# Fitting a minibinder to a peroxiredoxin

A cysteine near the start of a helix, with a threonine, a proline and an arginine close by, marks this site on a thioredoxin-dependent peroxiredoxin from Alphaproteobacteria. Enzymes of this family use such a cysteine to reduce peroxides.

The target sequence is: MLKEGQKLPSFKLNNQKGDAVKLPAKDMTIIYFYPKADTPGCTKESCEFQSNLKKFNKFETTVFGISKDSVQRQSKFAEKYKLKFNLLSDESEKICEKFGVWVNKSMYGRTYKGIERSTFLVGKNGKILKIWRKVKVNNHVEEVLDTIKEFSK

The binder, a helical protein of 87 residues, starts as: NELIKEVAKYFEKFVEELKEEAEEEEISEEKQETSFLELLDDIIEFYGEDDPEIAERLEKLFKKLVELRQKEGYSFEEIVEYLRQQA

Co-folded model of the target and the binder:
């Protein structure tokens, strides 16, 4: 499974406009995975990334969100909350599997596969600088920003 | 109460979204159930992250919703109506 210090494999997904996006980008890159668009936790997380977008850009860092939602659902999500960064659609779960975020979950005796909320910080050289797994939304985006500041010193 | 009222709104939206997706493509019952469970998980995570009392209330409620689906065959529309009655 992917680890800090490892070079991120190249991949391509469609964004909410239907455009193919290839990652890793040339910039420092935040890739965050969320379970389902337009749910309360995913909305808070995405809006917090949006609120800090200018700060990320100041550190030459580009934000990408990934979920299993269709291009159409990502488009509606971005429009509703005025999200100005790329939301990528991994409907086949192949990229989520590659990142180790497609996991077994259990609720009340029911098991299912779903996305474990996770964030990856990738450097300009394509190497993974930091991985957050099992992310709790509160204070997370601020923590990511603080981490980028440390890597920029 | 306001928490259950807010929860009901998310399930109303969930039902609406399922209807819209069904107009474009047949969606398996398994995928629908997985989406339902994902919504439950996200709501508990969001409202209960820093509030164990809210988390416990939602755990009890959502255990009942899963039982209504699994043991009593409630449709998602019937789940929404159940939530409205609890609000």
């Amino acid at each position: 499974m992917l680890k800090e210090g490892q070079k991120l494999p190249s991949f391509k997904l469609n964004n909410q406009k239907g455009d193919a996006v290839k990652l890793p980008a040339k910039d420092m890159t935040i890739i965050y995975f969320y379970p389902k668009a337009d749910t309360p936790g995913c909305t808070k997380e995405s809006c917090e990334f949006q609120s800090n977008l200018k700060k990320f850009n100041k550190f030459e860092t580009t934000v990408f969100g990934i979920s299993k939602d269709s291009v159409q659902r990502q488009s509606k999500f971005a429009e509703k909350y005025k999200l100005k960064f790329n939301l990528l659609s991994d409907e086949s779960e192949k990229i989520c599997e590659k990142f180790g975020v497609w996991v077994n979950k259990s609720m009340y005796g029911r098991t299912y596969k779903g996305i474990e909320r996770s964030t990856f910080l990738v450097g300009k050289n394509g190497k993974i600088l930091k991985i957050w797994r099992k992310v709790k939304v509160n204070n997370h985006v601020e923590e990511v920003l603080d981490t980028i500041k440390e890597f920029s010193k | 109460n306001e928490l259950i009222k807010e929860v009901a709104k998310y399930f109303e939206k969930f039902v609406e979204e399922l209807k819209e997706e069904a107009e474009e493509e047949e969606i398996s019952e398994e995928k629908q159930e997985t989406s339902f469970l994902e919504l439950l998980d996200d709501i508990i995570e969001f409202y209960g992250e820093d509030d164990p009392e809210i988390a416990e209330r939602l755990e009890k409620l959502f255990k009942k919703l899963v039982e209504l689906r699994q043991k009593e065959g409630y449709s998602f529309e019937e789940i929404v109506e159940y939530l409205r009655q609890q609000a």

All structures and changes in binding described here are computed predictions, not experimental observations. Each step mutates the binder, starting from the best design so far.

## Around the target's P40 and D38

What follows from F to Y at position 46? This ring on the binder's second helix rests against the target's P40, G41 and K44, beside the cysteine, C42.

Predicted binding is about the same, so F stays. Tyrosine meets the same residues, which suggests that its hydroxyl adds little.

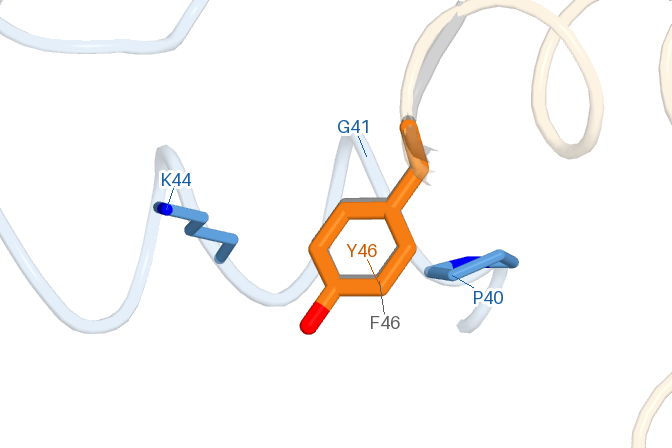
F to Y at position 46, with the old side chain gray, the new one orange, and target P40, G41 and K44 blue. Here and below, any dashes link polar atoms that lie close in one sampled model; the text goes by what most predictions agree on, which may be fewer bonds.

How does K to N at position 13 fare? From the first helix, the lysine forms a salt bridge with target D38 and hydrogen-bonds to its backbone, while lying near target K80.

The mutation is predicted to strengthen binding and is kept. N13 hydrogen-bonds to target D38, binder E17 settles against target R73, and binder E49 loses its bond to the backbone of target N138. A neutral amide probably suits this spot because it engages the acid without repelling the nearby lysine.

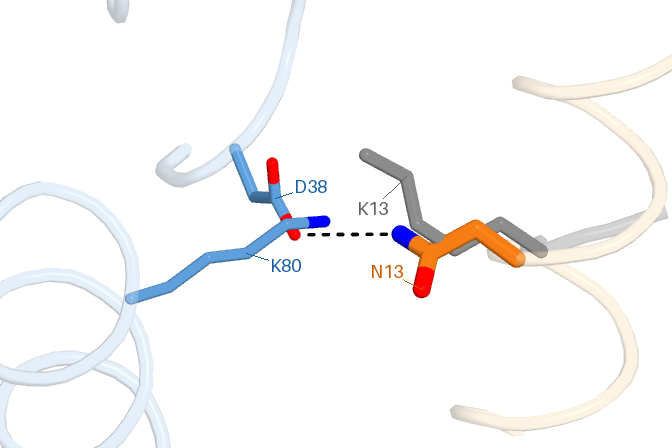
K to N at position 13, beside target D38 and K80.

What if E to K at position 38 accompanies F to M at position 46? The glutamate leans on target Y112, and the ring covers target P40, G41 and K44.

The pair comes out far behind in the prediction and is dropped. Binder K38 still touches target Y112, but M46 misses target G41, and binder E33 loses its salt bridge to target R110. Either losing the flat ring or adding positive charge near a lysine-rich surface could be responsible.

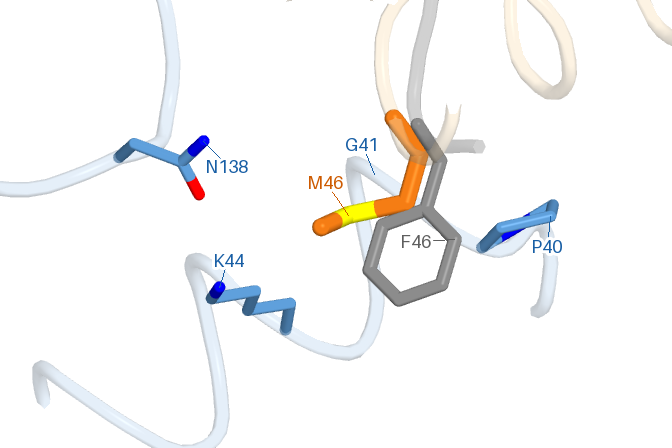
F to M at position 46, with target P40, G41, K44 and N138.

What does F to Y at position 46 do alongside D to N at position 51? The ring lies on the target's P40 patch, while the aspartate, in a loop, has no lasting target contact.

The prediction is essentially level, and neither is retained. Tyrosine again reproduces the ring's contacts, and N51 finds no steady partner. Binder D50 loses its hydrogen bond to target N138 at no evident cost.

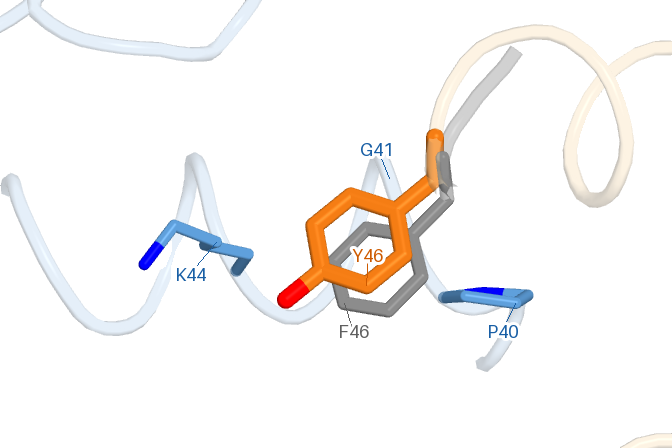
F to Y at position 46, against target P40, G41 and K44.

How does the interface respond to E to N at position 17? This first-helix glutamate forms salt bridges with target K36 and R73 and rests against the arginine, but also sits close to target D38.

The change is expected to help and is carried forward. N17 hydrogen-bonds to target D38 and R73 and still lies against the latter. As at position 13, relief from a like charge seems to outweigh the lost ion pairing.

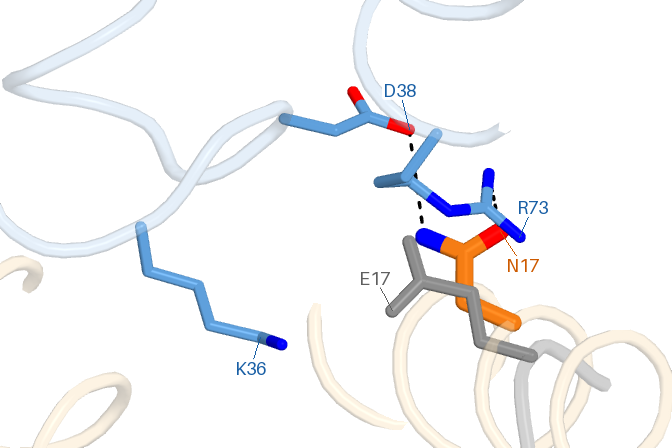
E to N at position 17, among target K36, D38 and R73.

## The target's Y108 to Y112 stretch

What comes of Q to E at position 70, where the binder's third helix touches target R110?

Binding is predicted to hold steady, so Q remains. E70 adds a salt bridge to that contact, and others appear from binder E21 to target K36 and from binder E24 to target K76. Such pairs may only just repay the cost of drawing charges out of water.

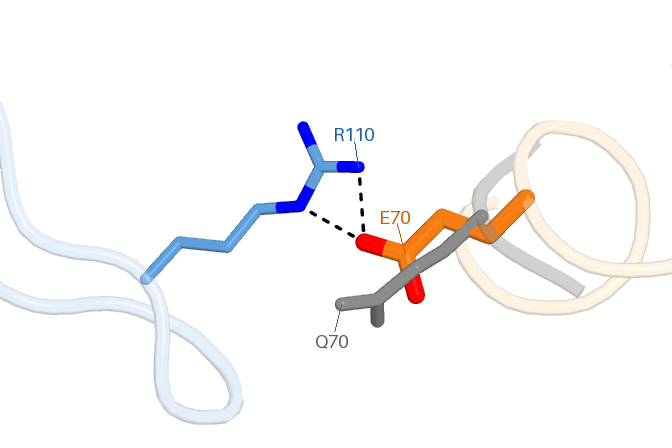
Q to E at position 70, next to target R110.

What about E to T at position 38 with K to V at position 63? The glutamate only grazes target P35, Y112, K113 and G114, and the lysine lies against target Y108.

Together they are predicted to improve binding, and both join the best design so far. T38 fits against target P35, and V63 keeps the contact with target Y108. Binder S35 now meets target K36, while binder E59 loses its backbone bond to target Y108. Short, branched side chains may fit these surfaces more economically, though neither mutation can be credited alone.

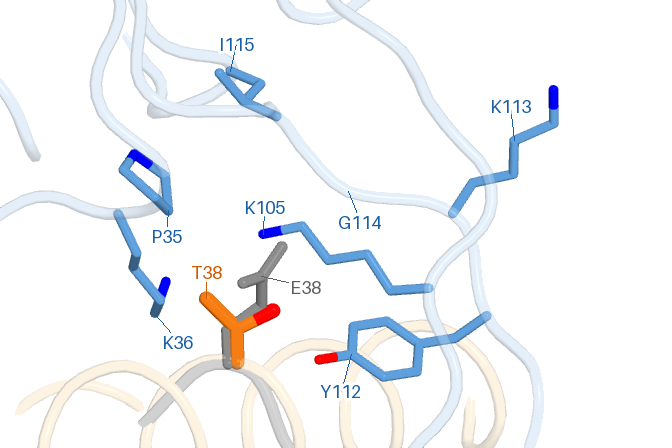
E to T at position 38, with surrounding target residues including P35, K36 and Y112.

## The pocket at target T39 and R117, and its flanks

What happens with N to H at position 13 and D to E at position 42? The asparagine hydrogen-bonds to target D38 and K80. The aspartate, on the second helix, nestles against target T39, hydrogen-bonds to it and to the backbone of target G41, and pairs with target R117.

This step is predicted to weaken binding and is set aside. H13 merely brushes target K80, and binder N17 loses its bond to target D38. E42 holds target T39 and R117 and reaches P35, but gives up the G41 backbone. Glutamate may be too long for the pocket, although the losses around position 13 could matter as much.

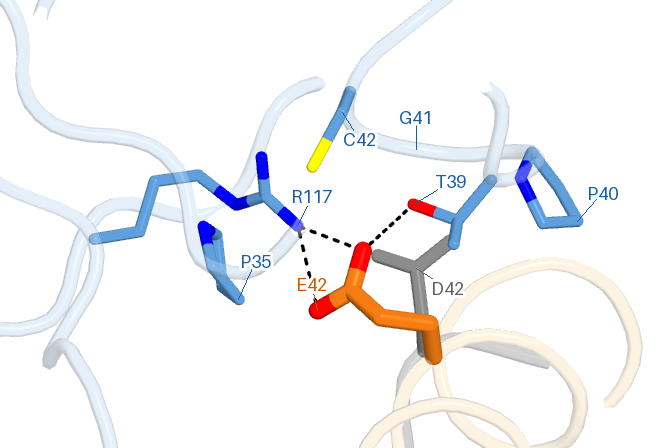
D to E at position 42, with target P35, T39, P40, G41, C42 and R117.

How do D to I at position 42 and V to M at position 63 compare? The aspartate links target T39, G41 and R117, and the valine touches target Y108.

They are expected to hurt, and neither is kept. I42 lies against target P35 and T39 with no polar bonds, and M63 stays on target Y108. Binder N13 and N17 also shed hydrogen bonds. The likeliest cause is that a hydrocarbon side chain cannot satisfy the pocket's donors, but the methionine may contribute.

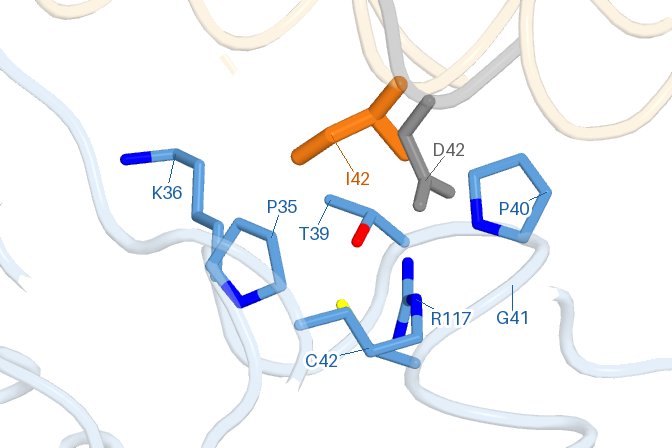
D to I at position 42, near target residues including T39, G41, C42 and R117.

Does Q to E at position 70 behave any differently with binder T38 and V63 in place? The glutamine still rests on target R110.

Again the prediction shows no real change, and Q stays. The salt bridge to the arginine forms as before, apparently with little net value.

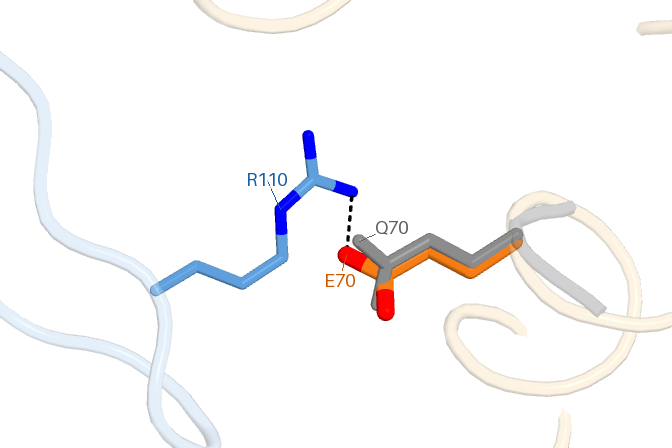
Q to E at position 70, facing target R110.

What results from E to Y at position 21 plus D to Y at position 42? The glutamate pairs with target R73 near the like-charged target D69, and the aspartate bonds to target T39, G41 and R117.

The combination is predicted to impair binding severely and is discarded. The binder can no longer be placed reliably, so its new contacts are unknown. A bulky ring plausibly overfills the aspartate's pocket, though position 21 may share the blame.

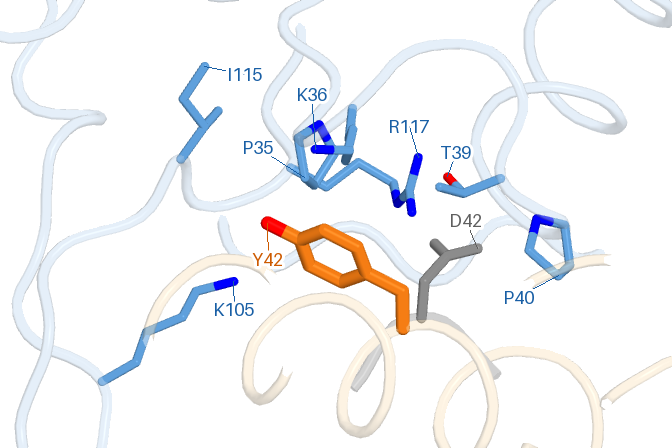
D to Y at position 42, amid target residues including P35, T39, P40 and R117.

## Along the binder's first and second helices

What is the effect of S to Y at position 35 with D to V at position 41? The serine touches target K36, while the aspartate pairs with target K105 and lies against target M107.

The designs come out about even in the prediction, so both mutations are left behind. Y35 still meets target K36 and V41 target M107, but the salt bridge goes. Among other shifts, binder L40 moves from target M107 to Y108, and binder E24 and E59 gain hydrogen bonds. Gains and losses may cancel.

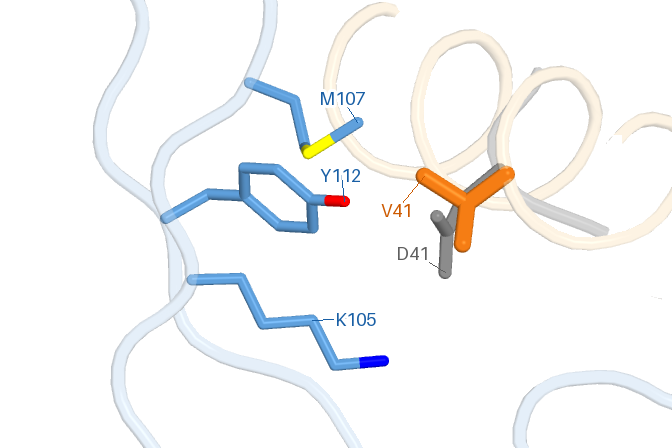
D to V at position 41, with target K105, M107 and Y112.

Where do Y to D at position 10 and F to Y at position 46 lead? Both old rings touch target P40, and the phenylalanine also covers target G41 and K44.

This design comes out ahead in the prediction, and both mutations are adopted. The new side chains keep those contacts. Binder E24 gains a salt bridge with target R73 as binder N17 slips off that arginine, and binder E49 bonds to the backbone of target N138. Since Y46 made little difference earlier, D10 may be contributing, perhaps through attraction to the target's basic surface. It is never tested alone, however, and its contacts do not explain the gain.

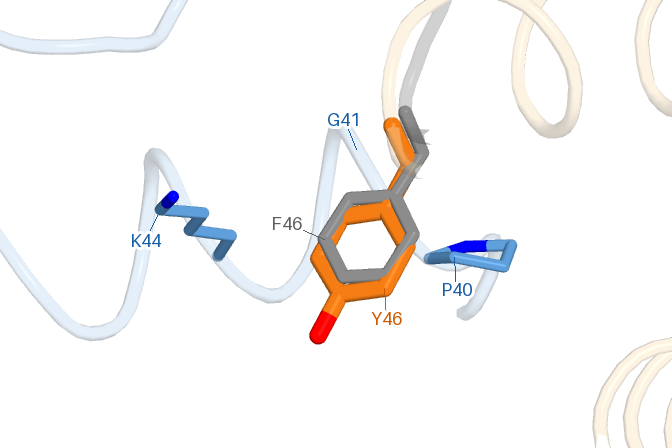
F to Y at position 46, over target P40, G41 and K44.

How do N to Y at position 13 and T to M at position 38 turn out? The asparagine bonds to target K80 and to the side chain and backbone of target D38, and the threonine sits against target P35.

They are predicted to weaken binding greatly and are rejected. Y13 touches and hydrogen-bonds to target D38 and K80 but loses the backbone bond, while M38 only skims target P35 and its neighbors. Binder S35 leaves target K36, and binder I43 leaves target P40. One or both larger side chains may push the helices out of their seat.

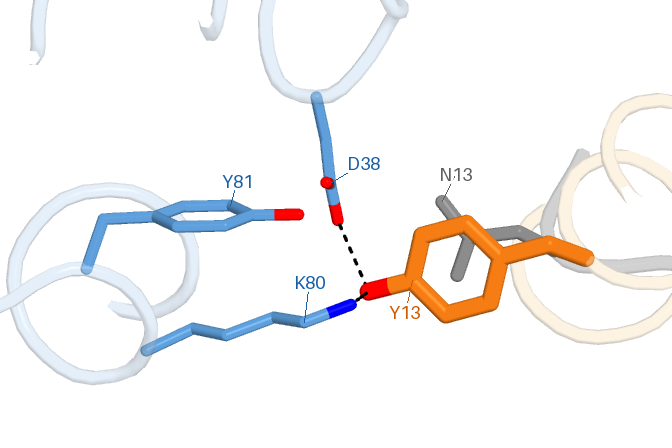
N to Y at position 13, beside target D38, K80 and Y81.

## The edges of the site

What follows from E to K at position 20 with E to P at position 59? The first glutamate forms salt bridges with target R73 and K76, and the second, in the third helix, just reaches target Y108.

The pair is predicted to impair binding and is not kept. K20 hardly contacts its basic neighbors, P59 rests on target Y108, and binder T34 parts from target Y112. Charge reversal is a likely cause, although proline could also disturb the helix.

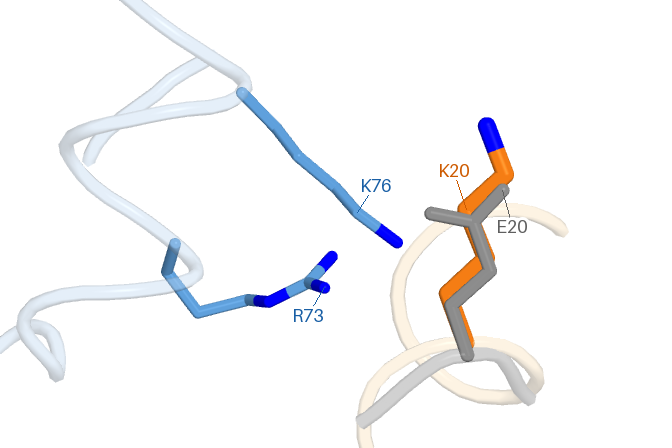
E to K at position 20, opposite target R73 and K76.

How much does L to N at position 40 matter, given that the leucine lies against target M107?

Expected binding scarcely moves, and L stays. Asparagine keeps the contact, which suggests that it does not require a hydrophobic side chain.

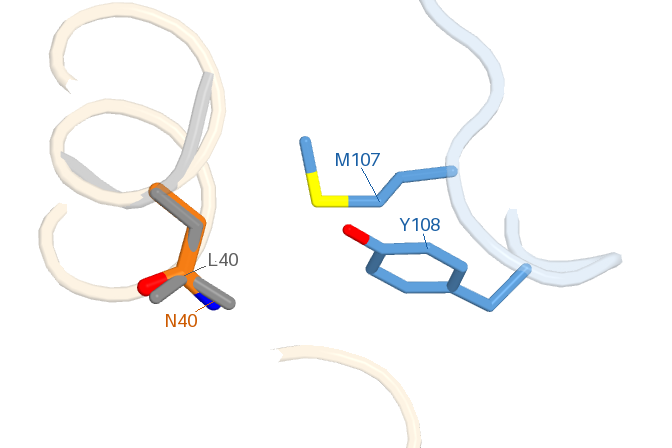
L to N at position 40, with target M107 and Y108.

What about E to I at position 25, a binder loop residue close to the negative charge of target E91?

The prediction is about unchanged, so E remains. Isoleucine removes the like charge but makes no stable contact, and binder T34 loses touch with target Y112. Any repulsion here is probably weak and screened by water.

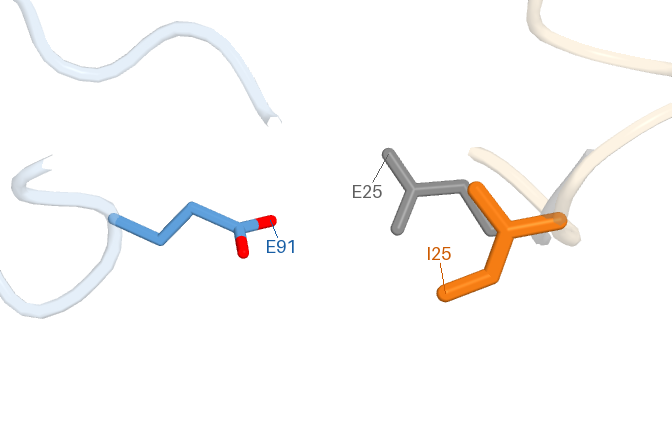
E to I at position 25, near target E91.

## The whole interface

The best design overall carries Y to D at position 10, K to N at 13, E to N at 17, E to T at 38, F to Y at 46 and K to V at 63. It comes out far ahead of the start in the prediction, and its interface is modelled with confidence.

Its sequence is: NELIKEVAKDFENFVENLKEEAEEEEISEEKQETSFLTLLDDIIEYYGEDDPEIAERLEKLFVKLVELRQKEGYSFEEIVEYLRQQA

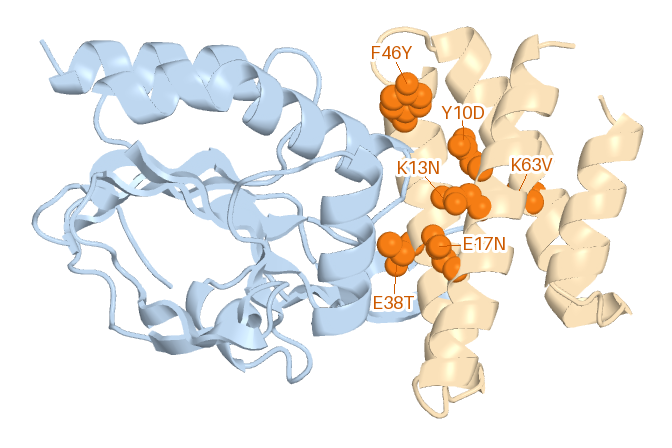
The final complex, with the target pale blue, the binder pale orange, and side chains that differ from the start as orange spheres.

At the center, the predictions favor aspartate at binder position 42, where it engages target T39, R117 and the backbone of G41 and C42. Every design replacing it falls behind, though each carries a second mutation. Around it, they favor an aromatic ring at 46 over target P40, a compact threonine at 38 against target P35, and binder F62 and V63 against target Y108.

Along the first helix, the predictions prefer small neutral amides at 13 and 17, where target D38 lies among positive charges, and an acid at 20 facing target R73 and K76. With the caution due to paired mutations, they argue against bulky residues at binder positions 13 and 42, long side chains at 38, and lysine at 20. An added salt bridge at 70 or the removal of charge at 25 is expected to gain little.